Designing an Antibody Fv Against a RidA Family Protein

A protein surface rich in charged side chains poses a particular chemical problem. Its charges are well solvated by water, and a binder that covers them must offer salt bridges or hydrogen bonds in return. The site considered here, on a RidA family protein from Alphaproteobacteria, combines an aspartate-rich loop with a helical face bearing both acidic and basic residues.

Target sequence: MPDGSQNPISTAIRAGDFGFISGLMPKDDDGQLVTGDITHQTEAVMKRLQATGERAGCRMEDVVKCTVWLTHPEDFAEFNRIYASYFSEPLPARSAVRADLLLPGVRVEIEATCHKPRSRVYPNTHG

Starting Fv: VH: EVQLQESGTELVKPGASVKISCKASGYTFTSDLMHWVKQRPEQGLEWIGYIDLEDGYTKYNEKFKVKATLTADQSSSTAYMQLNSLTSEDSAVYFCKRRDQENPGIDYWGQGTTLTVSS VL: DIELTQSPSSLSASLGGKVTITCKASQDVGKVLGWYQHKPGKGPRLLIHYASNLAPGIPSRFRGSGSGRDYSFSISNLEGGDIATYYCLQYLYGSTFGGGTKLEIK

Modelled complex:
């Protein structure tokens, strides 16, 4: 915010064995929008999902649910190709819908839920 | 006005550790990443990692995961980088930097901390 | 991790001339790539952000272009003050500098 205030949300929050990841727009690590076609935006938003998950102690294989908003239904095939490259079986459950999004030029937004029981420890999760 | 003030020049012995500081001022503290960069004349610029001053989350260049430890003090807006088991390869200038939160064409760099590891 | 391969490692050119430097990323970086000038004894200076946008106060004889994995940077009308080492930087996911290009002007 120009006056230094924050949005009144958490980017990720844990509740028990679950992590809840806020809707993410395609941004670089420093929070600046990545524009361009759906290829560029999907790569950015999926990397951001990975990074945000790491901050909540979750890896991509821990993701169990995604919700995807696309502004242009014709982008779905290319979005889907890139999206799929970030997951292995079993794939997360998913809703994908067409919707207008809050910021001009943004073509995609994604939110996710991860499940990581506290007994599971990943190598090199500290860092 | 945004300013990044680093700690002063260090002369240290091999095997020791050093802790370099970077104090940020002149902006409202939010989800703000402080990056660290190593500069050597023959090897150029290398990104070490970043720390989020808000919550302490870190991300490292793989080459520096063992060598460097990034920490922060939220109350003073100060980031720290500790370098362990120093060798002559660690002699370098170390910069902290951040990007402007609103204008992506602007970034801010500390003045640099020169580290000399004498053999 | 995302790697950047910068070419060439050094250049020599005449005053008033033009040089071109390239940077190839190991992955699509979505134009989230910048170009820096670095002179001894000074901190790095941002010249180009988002592949093609001039940073404030940077003259238009500096230009950047590219998308995806392939990026270019050029300096026209070379001046003595352009003697420096130039680096590309991706900042989409972590950060990575290219290996640098040392520019000399004869």
């Amino acid at each position: 915010m120009p006056d230094g205030s924050q949005n009144p949300i958490s980017t990720a929050i844990r509740a028990g064995d679950f992590g809840f990841i806020s809707g993410l727009m395609p941004k670089d690590d420093d929070g600046q929008l990545v524009t361009g076609d759906i290829t560029h935006q999907t790569e950015a938003v999926m990397k951001r999902l990975q990074a945000t998950g790491e901050r909540a102690g979750c890896r991509m294989e821990d993701v169990v649910k995604c919700t995807v908003w696309l502004t242009h239904p014709e982008d779905f095939a290319e979005f889907n190709r890139i999206y799929a490259s970030y997951f292995s079986e079993p794939l997360p459950a998913r809703s994908a819908v067409r919707a207008d999004l809050l910021l001009p030029g943004v073509r995609v937004e994604i939110e996710a839920t991860c499940h990581k029981p506290r007994s599971r420890v990943y190598p090199n999760t500290h860092g | 006005e945004v300013q990044l003030q680093e700690s002063g020049t260090e002369l240290v012995k091999p095997g020791a550790s050093v802790k370099i500081s970077c104090k940020a001022s002149g902006y409202t503290f939010t989800s703000d990443l402080m990056h660290w960069v190593k500069q050597r004349p023959e090897q150029g610029l290398e990104w070490i990692g970043y720390i989020d001053l808000e919550d302490g989350y870190t991300k490292y260049n793989e080459k520096f995961k063992v060598k460097a430890t990034l920490t922060a003090d939220q109350s003073s807006s100060t980031a720290y980088m500790q370098l362990n088991s120093l060798t002559s390869e660690d002699s370098a200038v170390y910069f902290c930097k951040r990007r402007d939160q609103e204008n992506p064409g602007i970034d801010y760099w500390g003045q640099g901390t020169t580290l000399t590891v004498s053999s | 991790d995302i790697e950047l391969t910068q070419s060439p490692s050094s250049l020599s050119a005449s005053l008033g001339g033009k040089v071109t430097i390239t940077c190839k990323a190991s992955q699509d970086v979505g134009k989230v790539l910048g170009w820096y000038q670095h002179k001894p004894g000074k901190g790095p200076r941002l010249l180009i952000h988002y592949a093609s946008n001039l940073a404030p106060g940077i003259p238009s004889r500096f230009r950047g272009s590219g998308s995806g994995r392939d990026y270019s940077f050029s300096i026209s009308n070379l001046e003595g003050g352009d003697i420096a080492t130039y680096y590309c930087l991706q900042y989409l996911y972590g950060s990575t500098f290219g290996g640098g290009t040392k520019l000399e002007i004869k």

Residues are numbered sequentially along each chain, without a standard antibody scheme. All structures and effects described here are computed, and none has been confirmed by experiment. Each design is made from, and compared with, the best one so far, called the reference.

Design 1. The first substitution is heavy-chain Gln101→Leu, in CDR-H3, where the glutamine makes a backbone hydrogen bond with target Gln32. The change is predicted to improve binding. Leucine keeps that bond and packs against target Asp30 and Gln32, while heavy-chain Ser31 gains packing and a hydrogen bond with Asp30. Because a backbone bond does not require a polar side chain, leucine can probably add contact at little cost. This design becomes the reference.

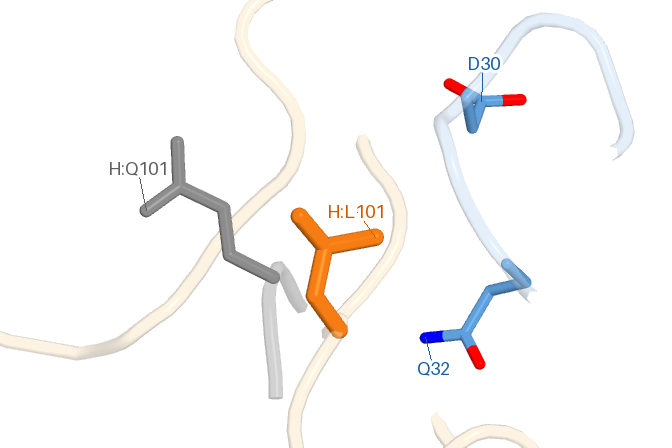
Heavy-chain Gln101→Leu beside target Asp30 and Gln32, with the old side chain gray, the new one orange and target residues blue. Throughout, dashed lines are the polar contacts of just the one model drawn; the discussion ignores those that don't recur across predictions.

Design 2. Heavy-chain Tyr57→Asp alters a CDR-H2 residue whose ring lies against target Arg55. The calculation strongly disfavors it and finds no reliable arrangement of the complex. An aspartate might seem a natural partner for arginine, but heavy-chain Asp52 and Asp55 already fill that role. The likely cost is the loss of a broad packing surface, perhaps compounded by repulsion from target Glu54.

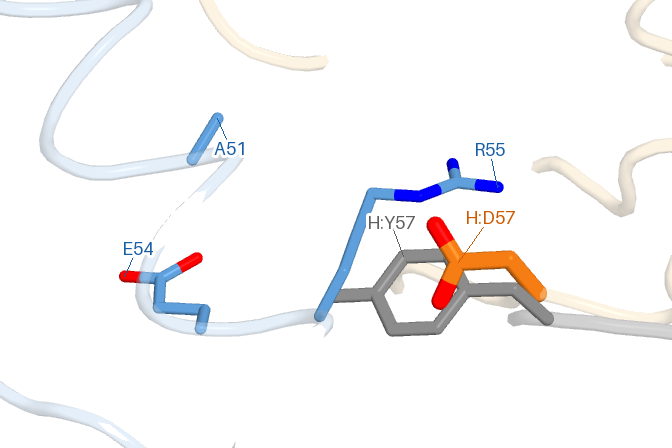
Heavy-chain Tyr57→Asp, laid onto the reference pose, with target Ala51, Glu54 and Arg55.

Design 3. In light-chain Gly30→Tyr + Leu92→Tyr, the CDR-L1 glycine only grazes target Val34 and His40, whereas the CDR-L3 leucine packs against target Asp28, Ala44 and Lys47. Predicted affinity is much lower, and the Fv cannot be placed with confidence. Two added rings may crowd this part of the interface, although their separate effects are unknown.

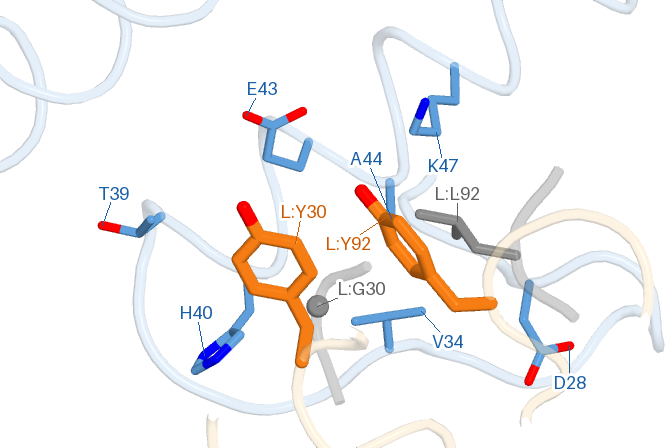
Light-chain Gly30→Tyr + Leu92→Tyr amid target Asp28, Val34, His40, Ala44 and Lys47.

Design 4. Heavy-chain Leu33→Asn + light-chain Asp28→His changes both CDR1 loops. The leucine rests on target Asp29 and Asp30; the aspartate sits against the like-charged target Glu43 and makes a backbone hydrogen bond with target Lys47. The pair is predicted to improve binding greatly. Asn33 hydrogen-bonds to Asp30 and to the backbone of Asp29, and His28 packs on Glu43 without the charge conflict. Nearby, heavy-chain Ser31 shifts its bond to the backbone of Asp30, and heavy-chain Leu101 loses some of its contacts. Better polar pairing and relief of repulsion are both plausible causes, and neither is tested alone. Both substitutions enter the reference.

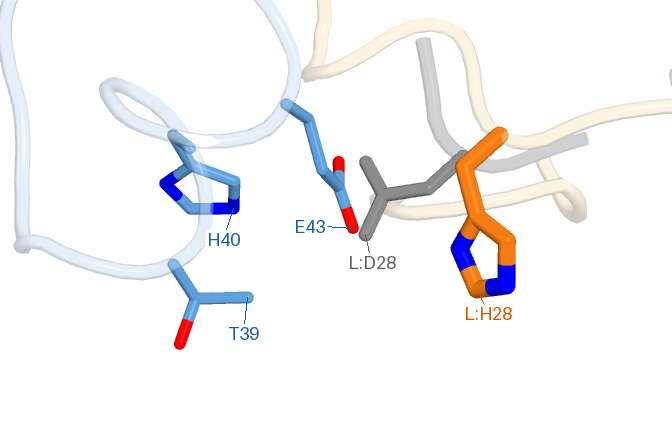
Light-chain Asp28→His, one of this design's two substitutions, near target Thr39, His40 and Glu43.

Design 5. Light-chain His28→Lys revisits the residue that packs on target Glu43. Predicted affinity is essentially unchanged. Lysine also packs on the glutamate, but forms no salt bridge and brings its positive charge close to target Arg81. With both signs of charge nearby, a cation may gain no net advantage. The reference keeps histidine.

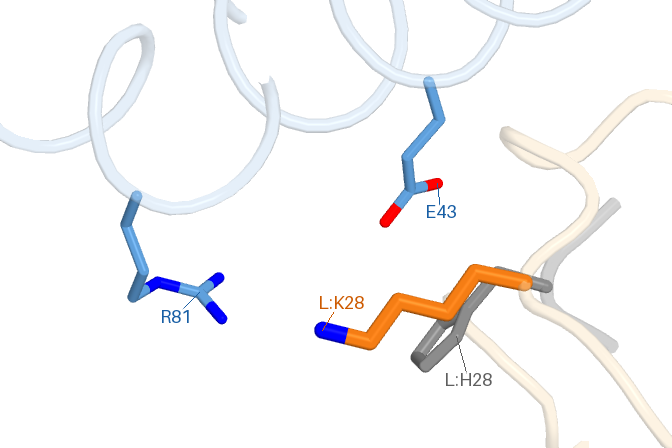
Light-chain His28→Lys with target Glu43 and Arg81.

Design 6. Heavy-chain Ser31→Trp replaces a CDR-H1 residue that packs on target Asp30 and hydrogen-bonds to its backbone. This substitution is predicted to be harmful. The tryptophan lies against target Gln6 instead, the CDR-H3 contacts with target Gln32 rearrange, and light-chain Leu92 loses a backbone hydrogen bond with target Asp29. The new packing apparently does not repay the weakened hold on the acidic loop.

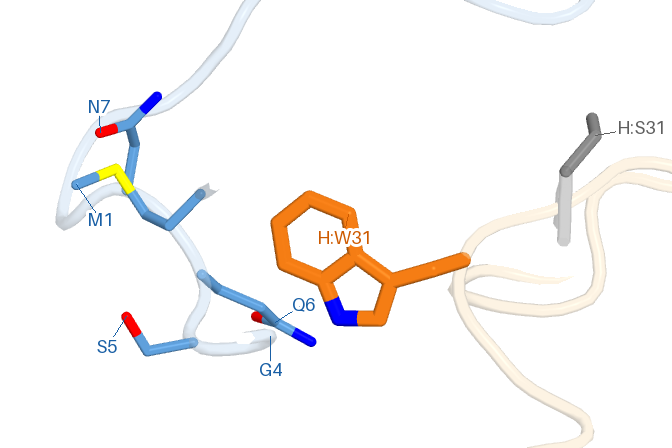
Heavy-chain Ser31→Trp near target Met1, Gly4, Ser5, Gln6 and Asn7, with the earlier binder laid onto the new pose.

Design 7. Heavy-chain Tyr57→Met + light-chain Tyr93→His exchanges two tyrosines. The first covers target Arg55; the second, in CDR-L3, lies along target Lys47, Gln50, Ala51 and Glu54 and hydrogen-bonds to Glu54. The combination is predicted to impair binding severely, and no dependable pose emerges. Smaller side chains probably cover the helix less well, but the loss cannot be assigned to either one.

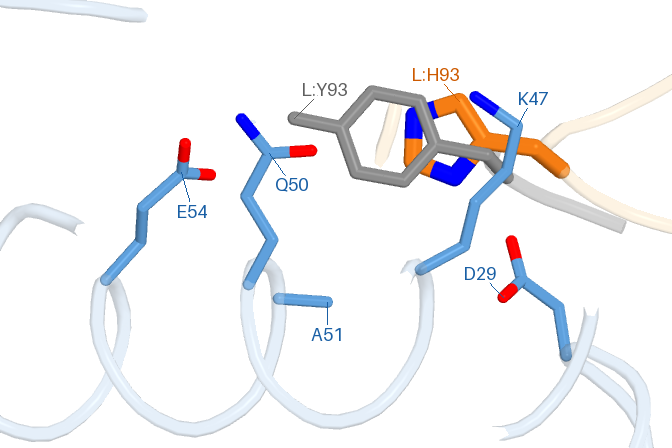
Light-chain Tyr93→His, one of the paired substitutions, with target Asp29, Lys47, Gln50, Ala51 and Glu54.

Design 8. Heavy-chain Arg99→Asn concerns the CDR-H3 residue that forms salt bridges with target Asp28 and Asp30. Predicted affinity falls sharply. Asparagine retains only a hydrogen bond to Asp30, the Fv shifts, and other contacts lapse, including the bond from heavy-chain Tyr50 to target Asp29. A short, neutral amide seems to lack both the reach and the charge needed to join the two carboxylates.

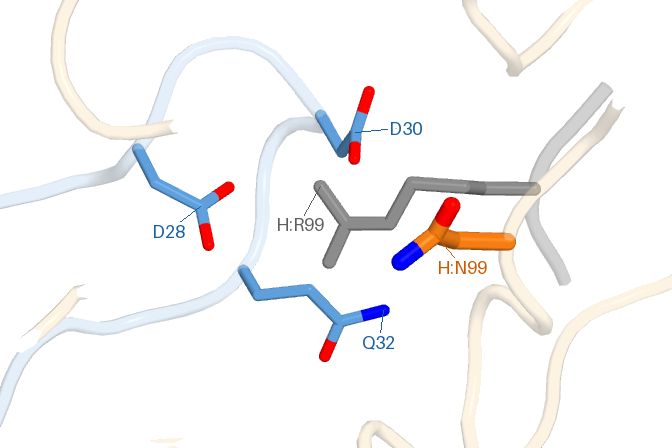
Heavy-chain Arg99→Asn with target Asp28, Asp30 and Gln32.

Design 9. Heavy-chain Arg99→Ser + Leu101→Phe replaces the same bridging arginine together with the leucine that packs on target Gln32. The pair is heavily disfavored by the calculation, which leaves the position of the Fv uncertain. In light of design 8, loss of the arginine could be explanation enough, so little can be concluded about phenylalanine.

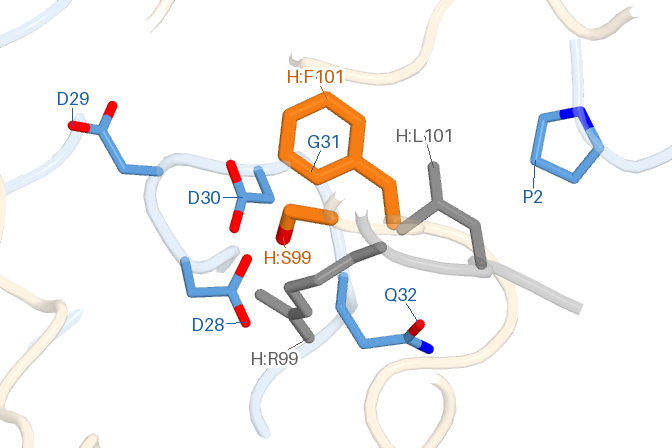
Heavy-chain Arg99→Ser + Leu101→Phe, laid onto the reference pose, with target Pro2 and the loop from Asp28 to Gln32.

Design 10. Light-chain Gly30→Ser adds a side chain where glycine makes only glancing contact with target Val34, His40 and Glu43. Predicted affinity is higher. Serine packs against His40 and hydrogen-bonds to its backbone. Light-chain His28 now also reaches His40, and light-chain Ile2 and Gln27 pack on target Lys47, though Gln27 gives up its hydrogen bond there and light-chain Tyr93 its packing on target Glu54. A small polar group appears to fill the gap without crowding it. Serine is carried into the reference.

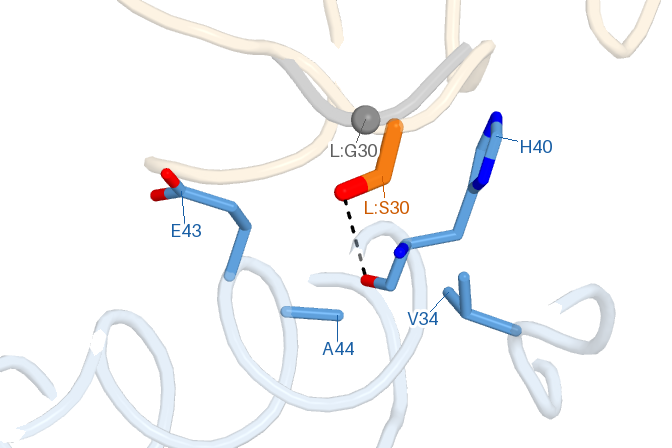
Light-chain Gly30→Ser with target Val34, His40, Glu43 and Ala44.

Design 11. Heavy-chain Tyr57→Phe removes the hydroxyl from the ring that rests on target Arg55. The substitution is predicted to be harmless, though it brings no clear gain. Phenylalanine packs against both Arg55 and target Glu54. Taken with design 2, this suggests that the ring matters and the hydroxyl is dispensable. Tyrosine stays in the reference.

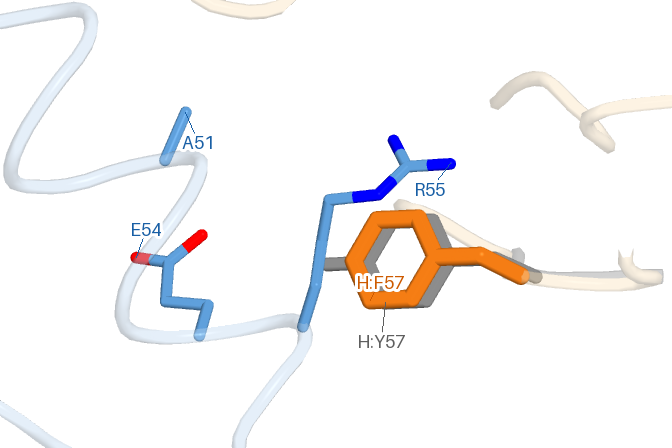
Heavy-chain Tyr57→Phe with target Ala51, Glu54 and Arg55.

Design 12. Light-chain Leu92→Asn alters a residue that packs on target Asp28, Ala44 and Lys47 and shares a backbone hydrogen bond with target Asp29. A large loss of binding is predicted. Asparagine merely brushes these residues, and light-chain Gln27 no longer packs on Lys47. Even among charged residues, the alanine and the hydrocarbon parts of longer side chains offer a nonpolar surface, which probably suits leucine better than an amide.

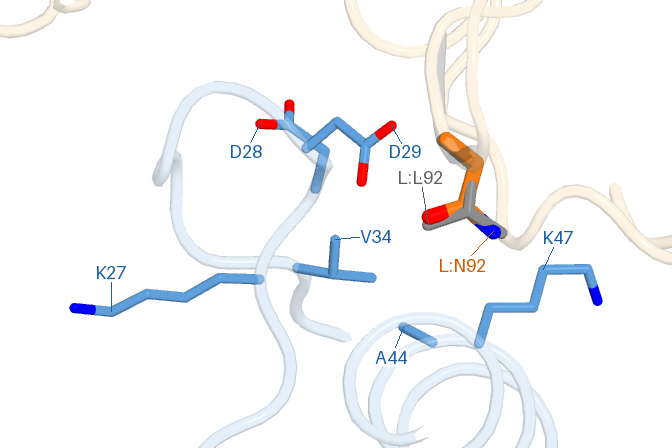
Light-chain Leu92→Asn with target Lys27, Asp28, Asp29, Val34, Ala44 and Lys47.

Design 13. Heavy-chain His35→Arg changes a CDR-H1 residue that hydrogen-bonds to target Asp30. It is predicted to impair binding. Arginine does form a salt bridge with Asp30, and heavy-chain Leu101 regains its backbone bond to target Gln32. However, heavy-chain Ser31 loses its contacts with Asp30, and heavy-chain Tyr50 its packing on target Asp29. Since heavy-chain Arg99 already pairs with Asp30, a second long cation may disturb more than it adds.

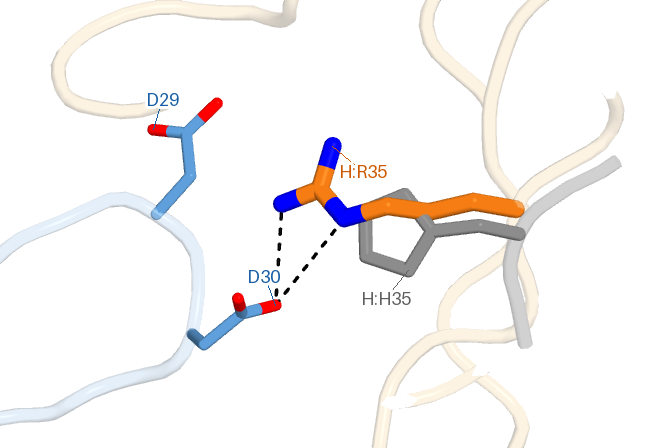
Heavy-chain His35→Arg with target Asp29 and Asp30.

Design 14. Heavy-chain Asp55→Trp replaces a CDR-H2 residue that makes a salt bridge with target Arg55. Predicted affinity is far lower. The tryptophan finds no lasting contact with the target, and more distant interactions also disappear, at heavy-chain Ser31 and light-chain Ile2 and Gln27. An indole can stack on arginine in principle, but here the ion pair seems to be surrendered for nothing.

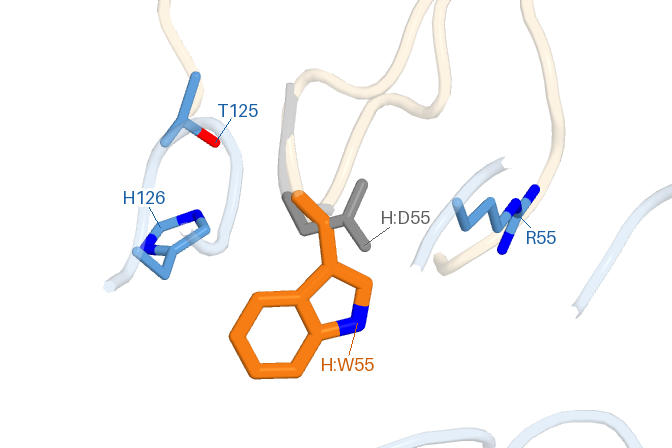
Heavy-chain Asp55→Trp with target Arg55, Thr125 and His126.

Design 15. Heavy-chain Asp32→Glu + Arg99→Gln combines a CDR-H1 position that scarcely reaches target Gln6 with the arginine that bridges target Asp28 and Asp30. The pair is predicted to be very harmful, and the calculation yields no trustworthy complex. Glutamine is longer than asparagine but equally uncharged, so the lost salt bridges are again the likely cause. The effect of the glutamate alone is unknown.

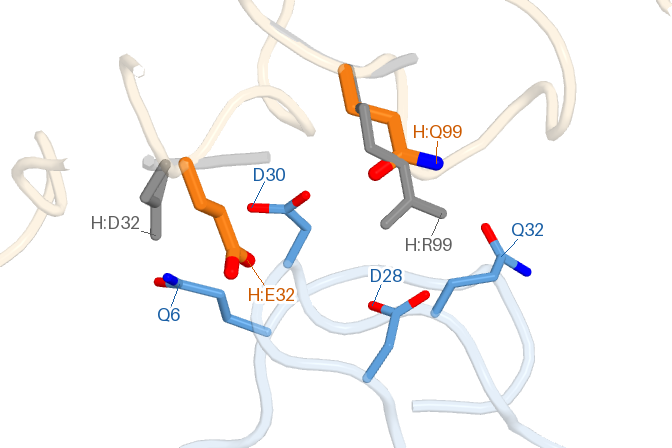
Heavy-chain Asp32→Glu + Arg99→Gln, laid onto the reference pose, with target Gln6, Asp28, Asp30 and Gln32.

The best design overall is design 10, which carries heavy-chain Leu33→Asn + Gln101→Leu and light-chain Asp28→His + Gly30→Ser. Its predicted binding is far better than that of the starting Fv, and its interface is modelled with confidence.

Final Fv: VH: EVQLQESGTELVKPGASVKISCKASGYTFTSDNMHWVKQRPEQGLEWIGYIDLEDGYTKYNEKFKVKATLTADQSSSTAYMQLNSLTSEDSAVYFCKRRDLENPGIDYWGQGTTLTVSS VL: DIELTQSPSSLSASLGGKVTITCKASQHVSKVLGWYQHKPGKGPRLLIHYASNLAPGIPSRFRGSGSGRDYSFSISNLEGGDIATYYCLQYLYGSTFGGGTKLEIK

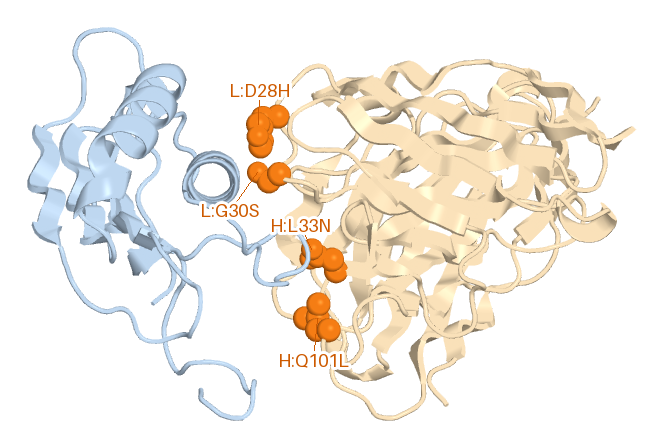
The final complex, with the target pale blue, the binder pale orange and side chains that differ from the start shown as orange spheres.

At the target's acidic loop, Asp28 to Asp30, the predictions favor an arginine at heavy-chain 99, surrounded by compact hydrogen-bonding residues: heavy-chain Ser31, Asn33 and His35, with Asn33 supported only as part of a pair. Leucine is preferred to glutamine at heavy-chain 101, although it makes no steady contact in the final model.

On the helical face, target Arg55 is best met by heavy-chain Asp52 and Asp55 and an aromatic ring at heavy-chain 57, while heavy-chain Lys59 pairs with target Glu54. The surface from target Ala44 to Glu54 is covered by the nonpolar light-chain Leu92 and the ring of light-chain Tyr93. Near target His40 and Glu43, the favored residues are a small serine at light-chain 30 and histidine or lysine at light-chain 28.

The calculations argue against removing the salt bridges at heavy-chain 99 or 55, putting short polar residues on the packing surfaces at heavy-chain 57 or light-chain 92, and introducing bulk at heavy-chain 31 or 35, even when the larger residue makes a new contact of its own.